The target is a YgjP-like metallopeptidase domain-containing protein.

Target sequence: MRGKDIEIVRSRKRKKTVQAREENGKIYVYLPAGMSREEEKKYVDELVKKMERRKRRRELNSDESLSRRAQELNEKYFGGKLEFEIKYVTNQSRRFGSCTPQDKKIRISDRLVDMPSWVRDYVIVHELAHLIQPDHSKKFWELVNRYKYTERARGYLMAVGMESDD

Starting nanobody (VHH), numbered sequentially along the chain: QVQLQESGGGLVQPGGSLRLSCAASGFTFSSYAMFWVRQAPEKGLEWVSTISISGGRTYYKDSVKGRFTVSRDNAKNTLYLQMNSLKPEDAAQYYCARFSPELLGPDYRGQGTQVTVSS

A model of the two together, with the target as the first chain:
Amino acid sequence: MRGKDIEIVRSRKRKKTVQAREENGKIYVYLPAGMSREEEKKYVDELVKKMERRKRRRELNSDESLSRRAQELNEKYFGGKLEFEIKYVTNQSRRFGSCTPQDKKIRISDRLVDMPSWVRDYVIVHELAHLIQPDHSKKFWELVNRYKYTERARGYLMAVGMESDD
Amino acid sequence: QVQLQESGGGLVQPGGSLRLSCAASGFTFSSYAMFWVRQAPEKGLEWVSTISISGGRTYYKDSVKGRFTVSRDNAKNTLYLQMNSLKPEDAAQYYCARFSPELLGPDYRGQGTQVTVSS
């Protein structure tokens, strides 16, 4: 995490491979010898960023708090009848949530961790509704509007989403 | 091609009124809830108003409630914001935006129209 040391290990025995691992809070990056300093920096930055994102995803999903909350919302708004797996994801996309209905998998952006819980709950309800209605038809919105704060949450997400503008 | 074009901004005295318009083209306007968002100097973007697909439900930021009225004409593909009793704190670049249910956020917005409130 933040404040961790990064150690670059260069080897003439490595021809093409790059890899990174973490041990005891220290990150080791293994590179071929003979790279330019600028090439090394690009590889190190990308590998460390991917490793940090993976670690954050594991930490956010290390307990069942997200899954428990989603099940409470399932019970409250959908009769407890929906089957799903739900996880936080850390790839920085413009999407706050997504659902793969055939696999019954829901993904929630880690950006929601820093938002009010009623915004996160809206996103969960929205994605749960996709297990019943995959499109954004009138029937879909009838499901999602069972949640009291749907419109307030949409307003919040509109403002946050536009802040990524150049 | 989705296009949103705001107009109707300008300079107005405190207490005055302006009516903003947002002309929509390139999509089925009547199928989307629409939003007004603004950006004042030294502030981030803030939500102003939402109108439902039919126009039957409207929502407002507390500080504009009672002074601003959002409406839409689905036959003309146009969104409106009537702004009355304007205050200096309402000065901002105003944008209309379309909500993407897929992104759970905006997918298209206009260029904005500037509202300036000064004596």

All structures and binding effects described here were computed, not measured.

## Mutant 1: G105E

G105, in the nanobody's CDR3 loop, only grazed target residues L157 and M158. Replacing it with glutamate was predicted to impair binding, so the starting design remained the incumbent. The mutant could not be placed reliably on the target. A charged side chain may be hard to accommodate beside these nonpolar residues, or the loop may need glycine's backbone freedom.

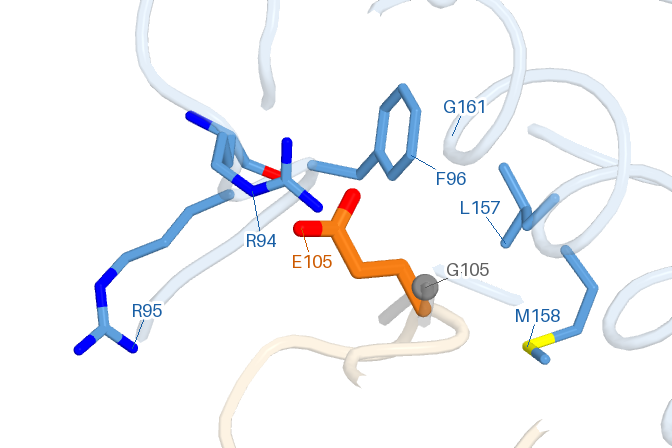
G105E overlaid on the incumbent's pose, with the old residue in gray, the new one in orange and target residues, including L157 and M158, in blue. In every panel, a dashed line is a polar contact in that particular model; the description keeps to bonds found in a majority of the models.

## Mutant 2: P101I

In CDR3, P101 rested against target H136 and W141, and its backbone hydrogen-bonded to target H126. With isoleucine here, predicted affinity was lower. No dependable complex emerged. Isoleucine is also nonpolar, so the loss may reflect the shape of proline's ring or its restraint on the backbone.

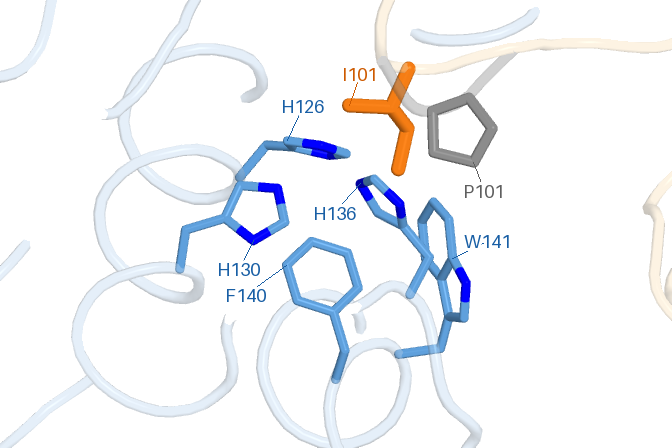
P101I overlaid on the incumbent's pose, near target H126, H136 and W141.

## Mutant 3: A33S

This mutation added a hydroxyl to A33, a CDR1 residue in marginal contact with target R154. The modelled interaction became much stronger, and the mutant took over as the incumbent.

S33 formed a hydrogen bond to target R154, while the nanobody's framework residue D62 gained a salt bridge with target R152. Serine probably suits this spot because it gives the arginine a polar partner at little cost in space. The distant salt bridge suggests that the nanobody also settled differently against the helix.

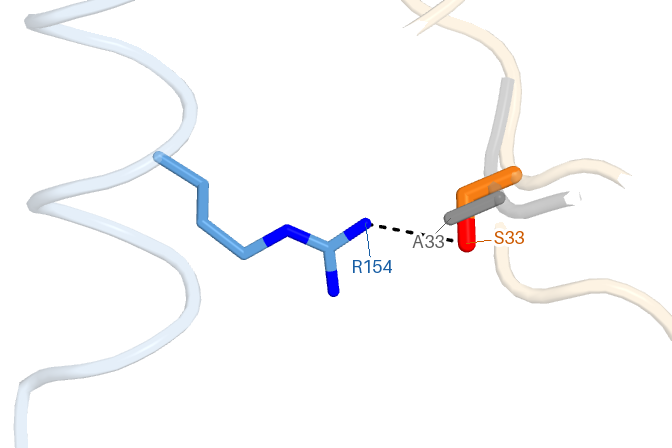
A33S beside target R154.

## Mutant 4: F35Y

F35 in CDR1 lay against a target helix at R154, G155 and M158. Changing it to tyrosine was predicted to be highly damaging, and the A33S design stayed in place. The bound arrangement became uncertain. Glycine leaves a helix surface open to close approach by a flat ring, and such a fit may leave neither room nor a partner for an added hydroxyl.

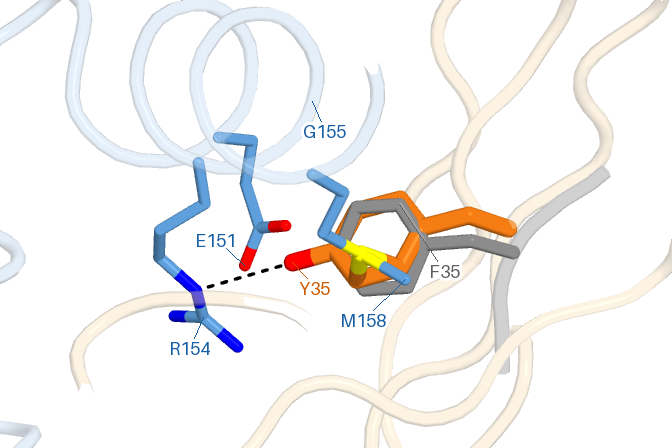
F35Y with target E151, R154, G155 and M158.

## Mutant 5: T50N

Asparagine replaced T50 in CDR2, which had only just reached target E151. The mutation was predicted to improve binding and was carried forward with A33S.

N50 made a hydrogen bond to target E151, plausibly because its amide extends farther than threonine's hydroxyl and can donate to the carboxylate. Elsewhere, nanobody E102 lost a hydrogen bond to target H136, so the net gain came with a trade.

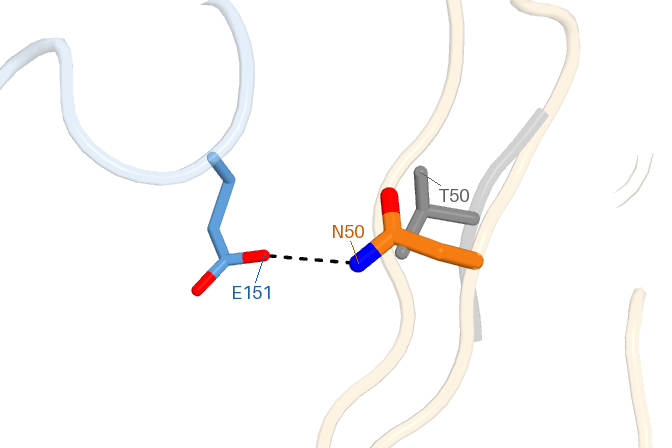
T50N beside target E151.

## Mutant 6: L104W

L104 in CDR3 sat among target F96, Y122, V123 and H126. When it was enlarged to tryptophan, predicted affinity fell far below that of the A33S/T50N incumbent.

The indole kept those neighbours and also reached target R95, G97 and L157. However, the nanobody's framework lost the packing of V37 against target A159 and of Y95 against target M162, along with the backbone hydrogen bond from L45 to target E163. The bulky ring may have levered the framework away from the helix. A residue can gain contacts while the interface as a whole suffers.

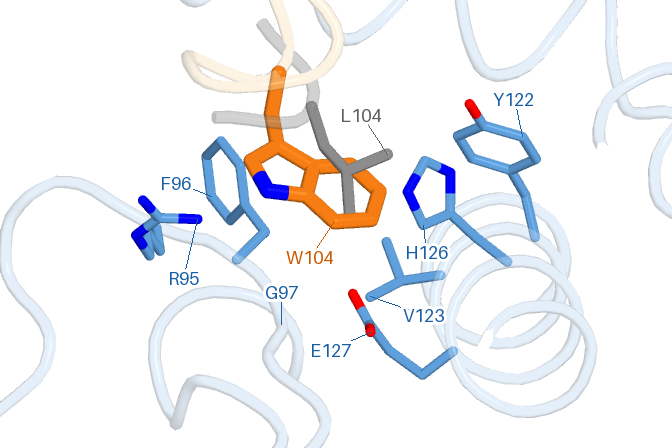
L104W among target R95, F96, G97, Y122, V123 and H126.

## Mutant 7: D107W

Tryptophan was next placed at D107, a CDR3 residue that brushed target R94. The modelled interaction grew much weaker, and the mutation was dropped. There was no trustworthy bound structure to inspect. Both the added bulk and the loss of a negative charge near the arginine could have contributed.

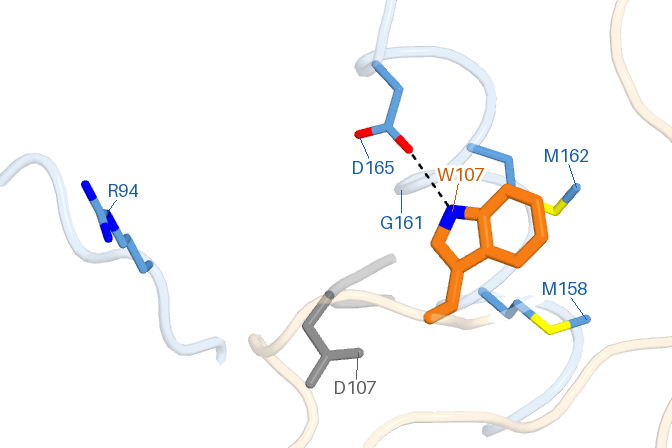
D107W with target R94, M158, G161, M162 and D165.

## Mutant 8: L103S

L103 in CDR3 leaned on target R94 and R95 and shared a backbone-to-backbone hydrogen bond with target F96. Serine in its place was predicted to impair binding, leaving the incumbent unchanged.

S103 retained the backbone bond and the contact with target R95, but no longer packed against target R94. Nanobody E102 lost its backbone hydrogen bond to target R95, although nanobody P101 gained one to target H136. Leucine probably helps seat the loop by covering the nonpolar stems of the arginines, which serine is too small to do as well.

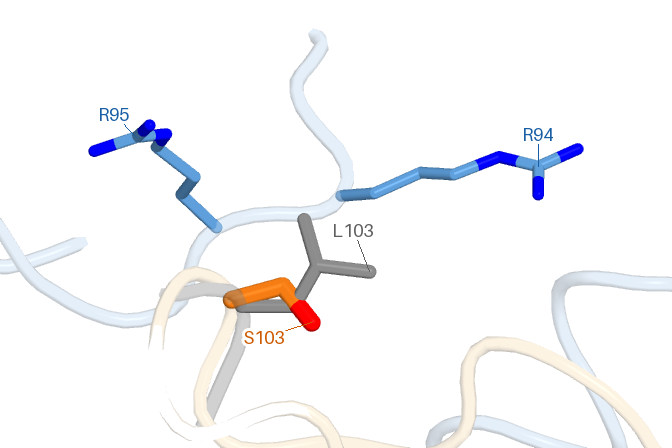
L103S next to target R94 and R95.

## Mutant 9: P106S

P106 in CDR3 nestled against target M158, G161 and M162. Predicted affinity was much lower with serine, so proline was retained. The mutant had no well-defined placement. A compact, nonpolar ring seems suited to this methionine-lined surface, whereas serine adds polarity and loosens the backbone.

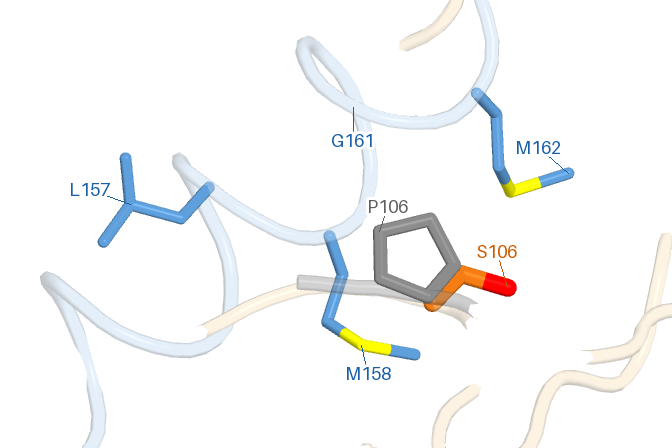
P106S with target L157, M158, G161 and M162.

## Mutant 10: P101N

This mutant put asparagine at P101, whose ring met target H136 and W141 and whose backbone bonded to target H126. The change was predicted to be severely damaging and was not kept.

N101 still touched target H136, but the other two interactions disappeared. A new salt bridge between nanobody R109 and target D166 did not make up the difference. As with isoleucine, removing proline may have disturbed the loop shape that brings ring and backbone to their partners together.

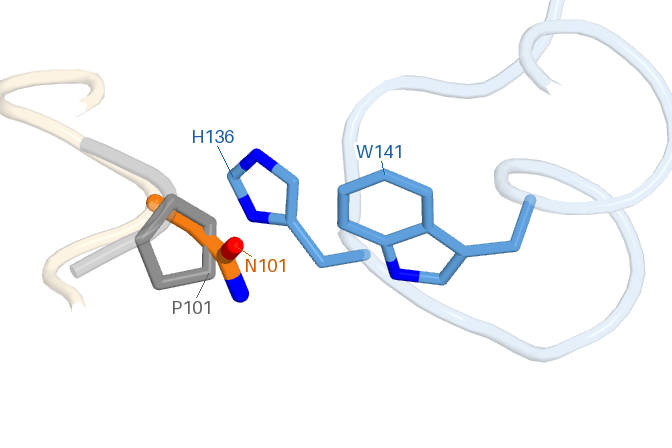
P101N near target H136 and W141.

## Mutant 11: D107N

Changing D107 to asparagine removed the charge while roughly preserving the shape of a residue in light contact with target R94. The modelled interaction was weaker than the incumbent's.

N107 had no persistent contact with the target, and nanobody L103 lost its packing against target R95. Since both neutral replacements fared worse, aspartate's charge may help hold CDR3 near these arginines. Tryptophan's bulk could account for its larger penalty.

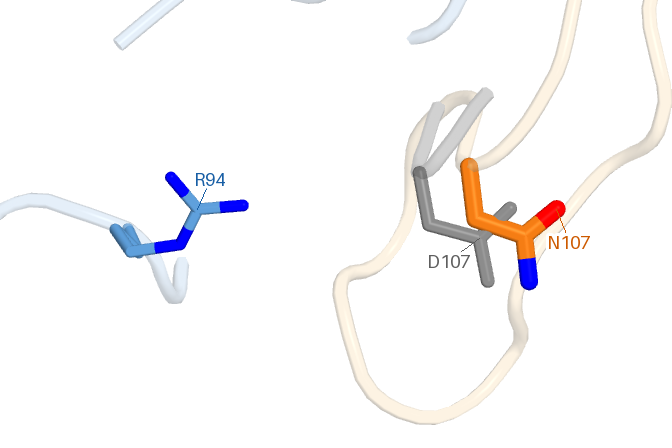
D107N beside target R94.

## Mutant 12: L104V

Valine shortened the side chain of L104, which contacted target F96, Y122, V123 and H126. This was predicted to be advantageous, and the incumbent became A33S/T50N/L104V.

V104 fitted against target G97, Y122 and H126, giving up target F96 and V123. Nanobody E102 also regained its hydrogen bond to target H136. Taken with the tryptophan result, this suggests that a compact hydrophobic residue lets the surrounding loop sit more comfortably.

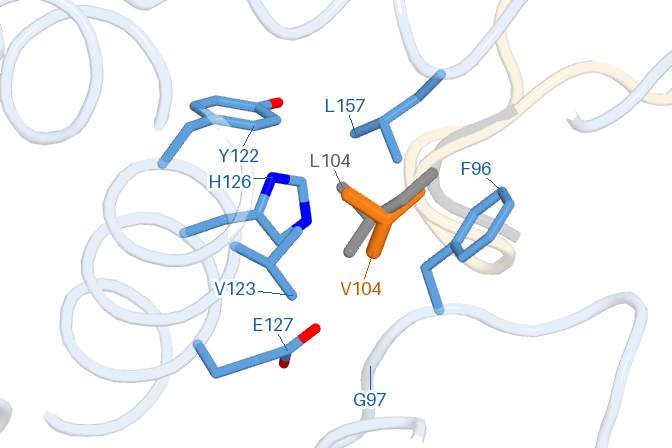
L104V among target F96, G97, Y122, V123 and H126.

## Mutant 13: P101H

In the new incumbent, P101 still met target H136 and W141 and kept its backbone bond to target H126. Histidine at this position lowered predicted affinity sharply. No reliable binding mode was found. Aliphatic, amide and aromatic replacements had now all fallen short, which points to a need for proline's particular geometry.

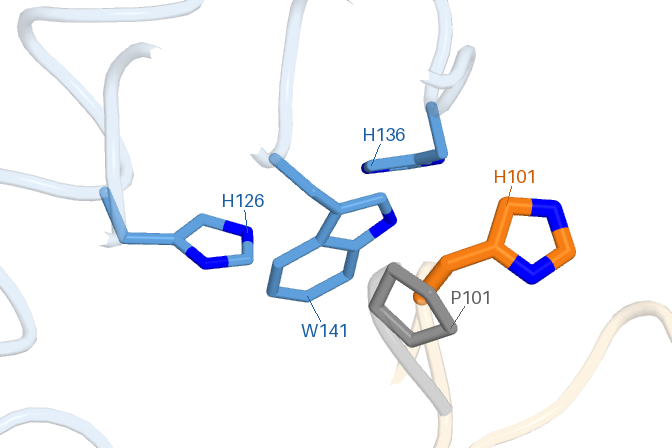
P101H overlaid on the incumbent's pose, with target H126, H136 and W141.

## Mutant 14: F35Y

Tyrosine was tried again at F35, now in the A33S/T50N/L104V background, where the ring still covered target R154, G155 and M158. The modelled interaction became far weaker, and phenylalanine stayed. Once more the complex was poorly defined. The same result in two backgrounds suggests that the difficulty lies with the hydroxyl itself.

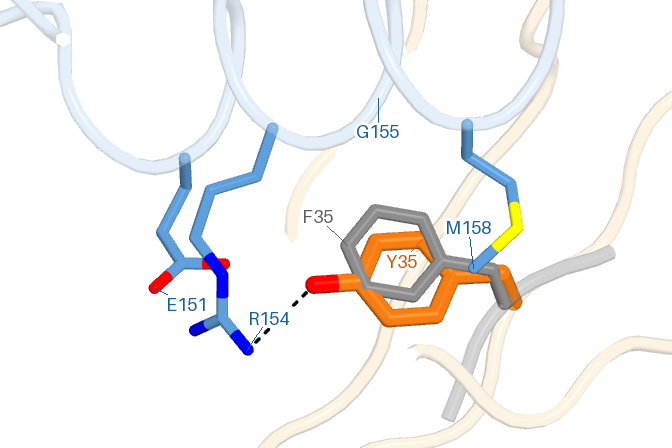
F35Y alongside target E151, R154, G155 and M158.

## Mutant 15: L103I

L103, then touching target R95 and bonded through its backbone to target F96, was exchanged for its isomer isoleucine. The swap was predicted to impair binding greatly, and the incumbent stood.

I103 made no lasting target contact. The salt bridge from nanobody D62 to target R152 was lost too, as was the hydrogen bond from nanobody E102 to target H136. Isoleucine branches next to the backbone and may distort the main-chain pairing. That would explain why serine, which preserved the pairing, cost less despite being chemically less like leucine.

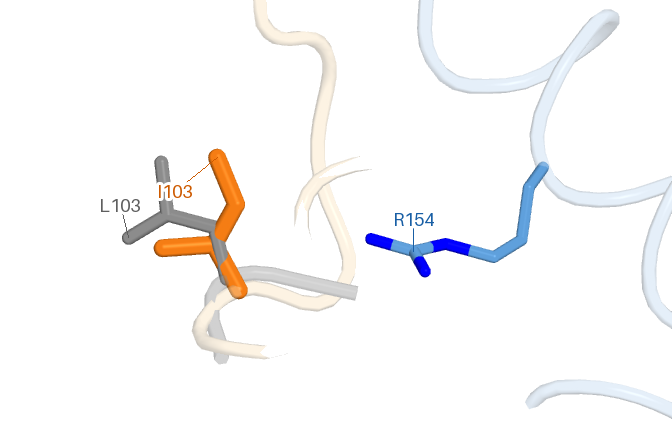
L103I with the incumbent overlaid on the mutant's pose and target R154 drawn.

## Mutant 16: F99Y

F99 in CDR3 packed against target W141, R154 and M158. Converting it to tyrosine made predicted affinity much lower, and the mutation was set aside. The mutant's position was too uncertain for contacts to explain the loss. One possibility is that the hydroxyl was crowded or buried without a hydrogen-bond partner.

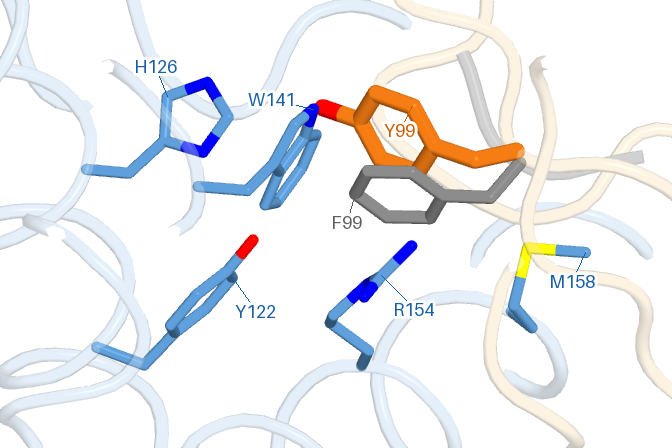
F99Y overlaid on the incumbent's pose, near target W141, R154 and M158.

## Mutant 17: F99L

Leucine replaced the same F99 ring, offering target W141, R154 and M158 a smaller, aliphatic neighbour. This was predicted to be very damaging, and the incumbent was kept. No convincing bound arrangement resulted. Leucine lacks a flat aromatic face and tyrosine adds a polar tip, so the site appears to prefer an unsubstituted phenyl ring.

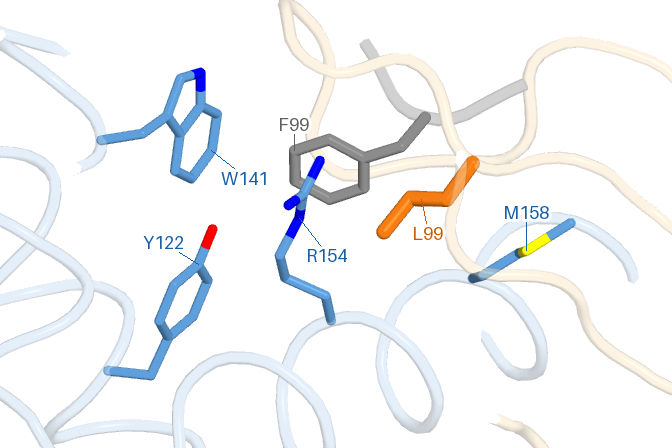
F99L with target Y122, W141, R154 and M158.

## What the predictions favor

The highest-ranked design was A33S/T50N/L104V, with a predicted affinity far above that of the start. Confidence in its modelled interface was moderate.

Final sequence: QVQLQESGGGLVQPGGSLRLSCAASGFTFSSYSMFWVRQAPEKGLEWVSNISISGGRTYYKDSVKGRFTVSRDNAKNTLYLQMNSLKPEDAAQYYCARFSPELVGPDYRGQGTQVTVSS

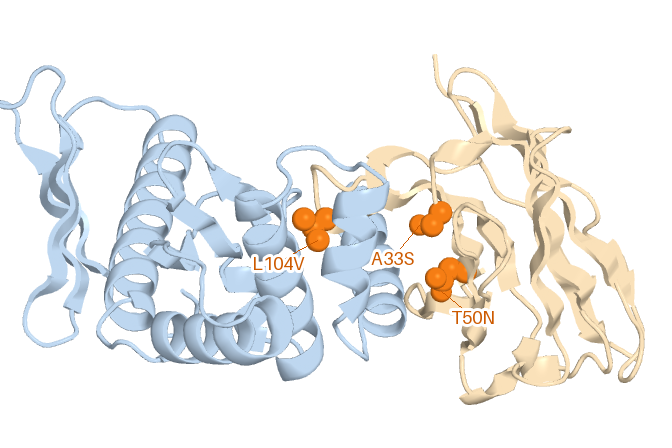
The whole final complex, with the target in pale blue, the nanobody in pale orange and the side chains of A33S/T50N/L104V as orange spheres.

Along the target helix from E151 to E163, the predictions favor a largely nonpolar binder surface. Nanobody F35 and F99 present phenyl rings around target R154 and M158, and nanobody P106 fits beside target G161 and M162. Nanobody V37, L45, Y95, A97 and R109 also surround target M162, while W47 meets target G155 and Y59 meets target E151, though none of these was varied. The charged start of this stretch favors short polar partners: nanobody S33 for target R154, N50 for target E151 and, judging from contacts alone, D62 for target R152.

In CDR3, the predictions favor residues that preserve the loop's shape and its backbone hydrogen bonds to target R95, F96 and H126. Among the residues compared, that means proline at 101 and 106, leucine at 103, compact valine at 104, glycine at 105 and aspartate at 107. The last two appear to matter despite making little direct contact.

The predictions argue against adding a hydroxyl to nanobody F35 or F99, removing the aromatic ring at 99, or replacing either proline. They also disfavor serine or isoleucine at 103, a bulky ring at 104, glutamate at 105 and loss of the charge at 107.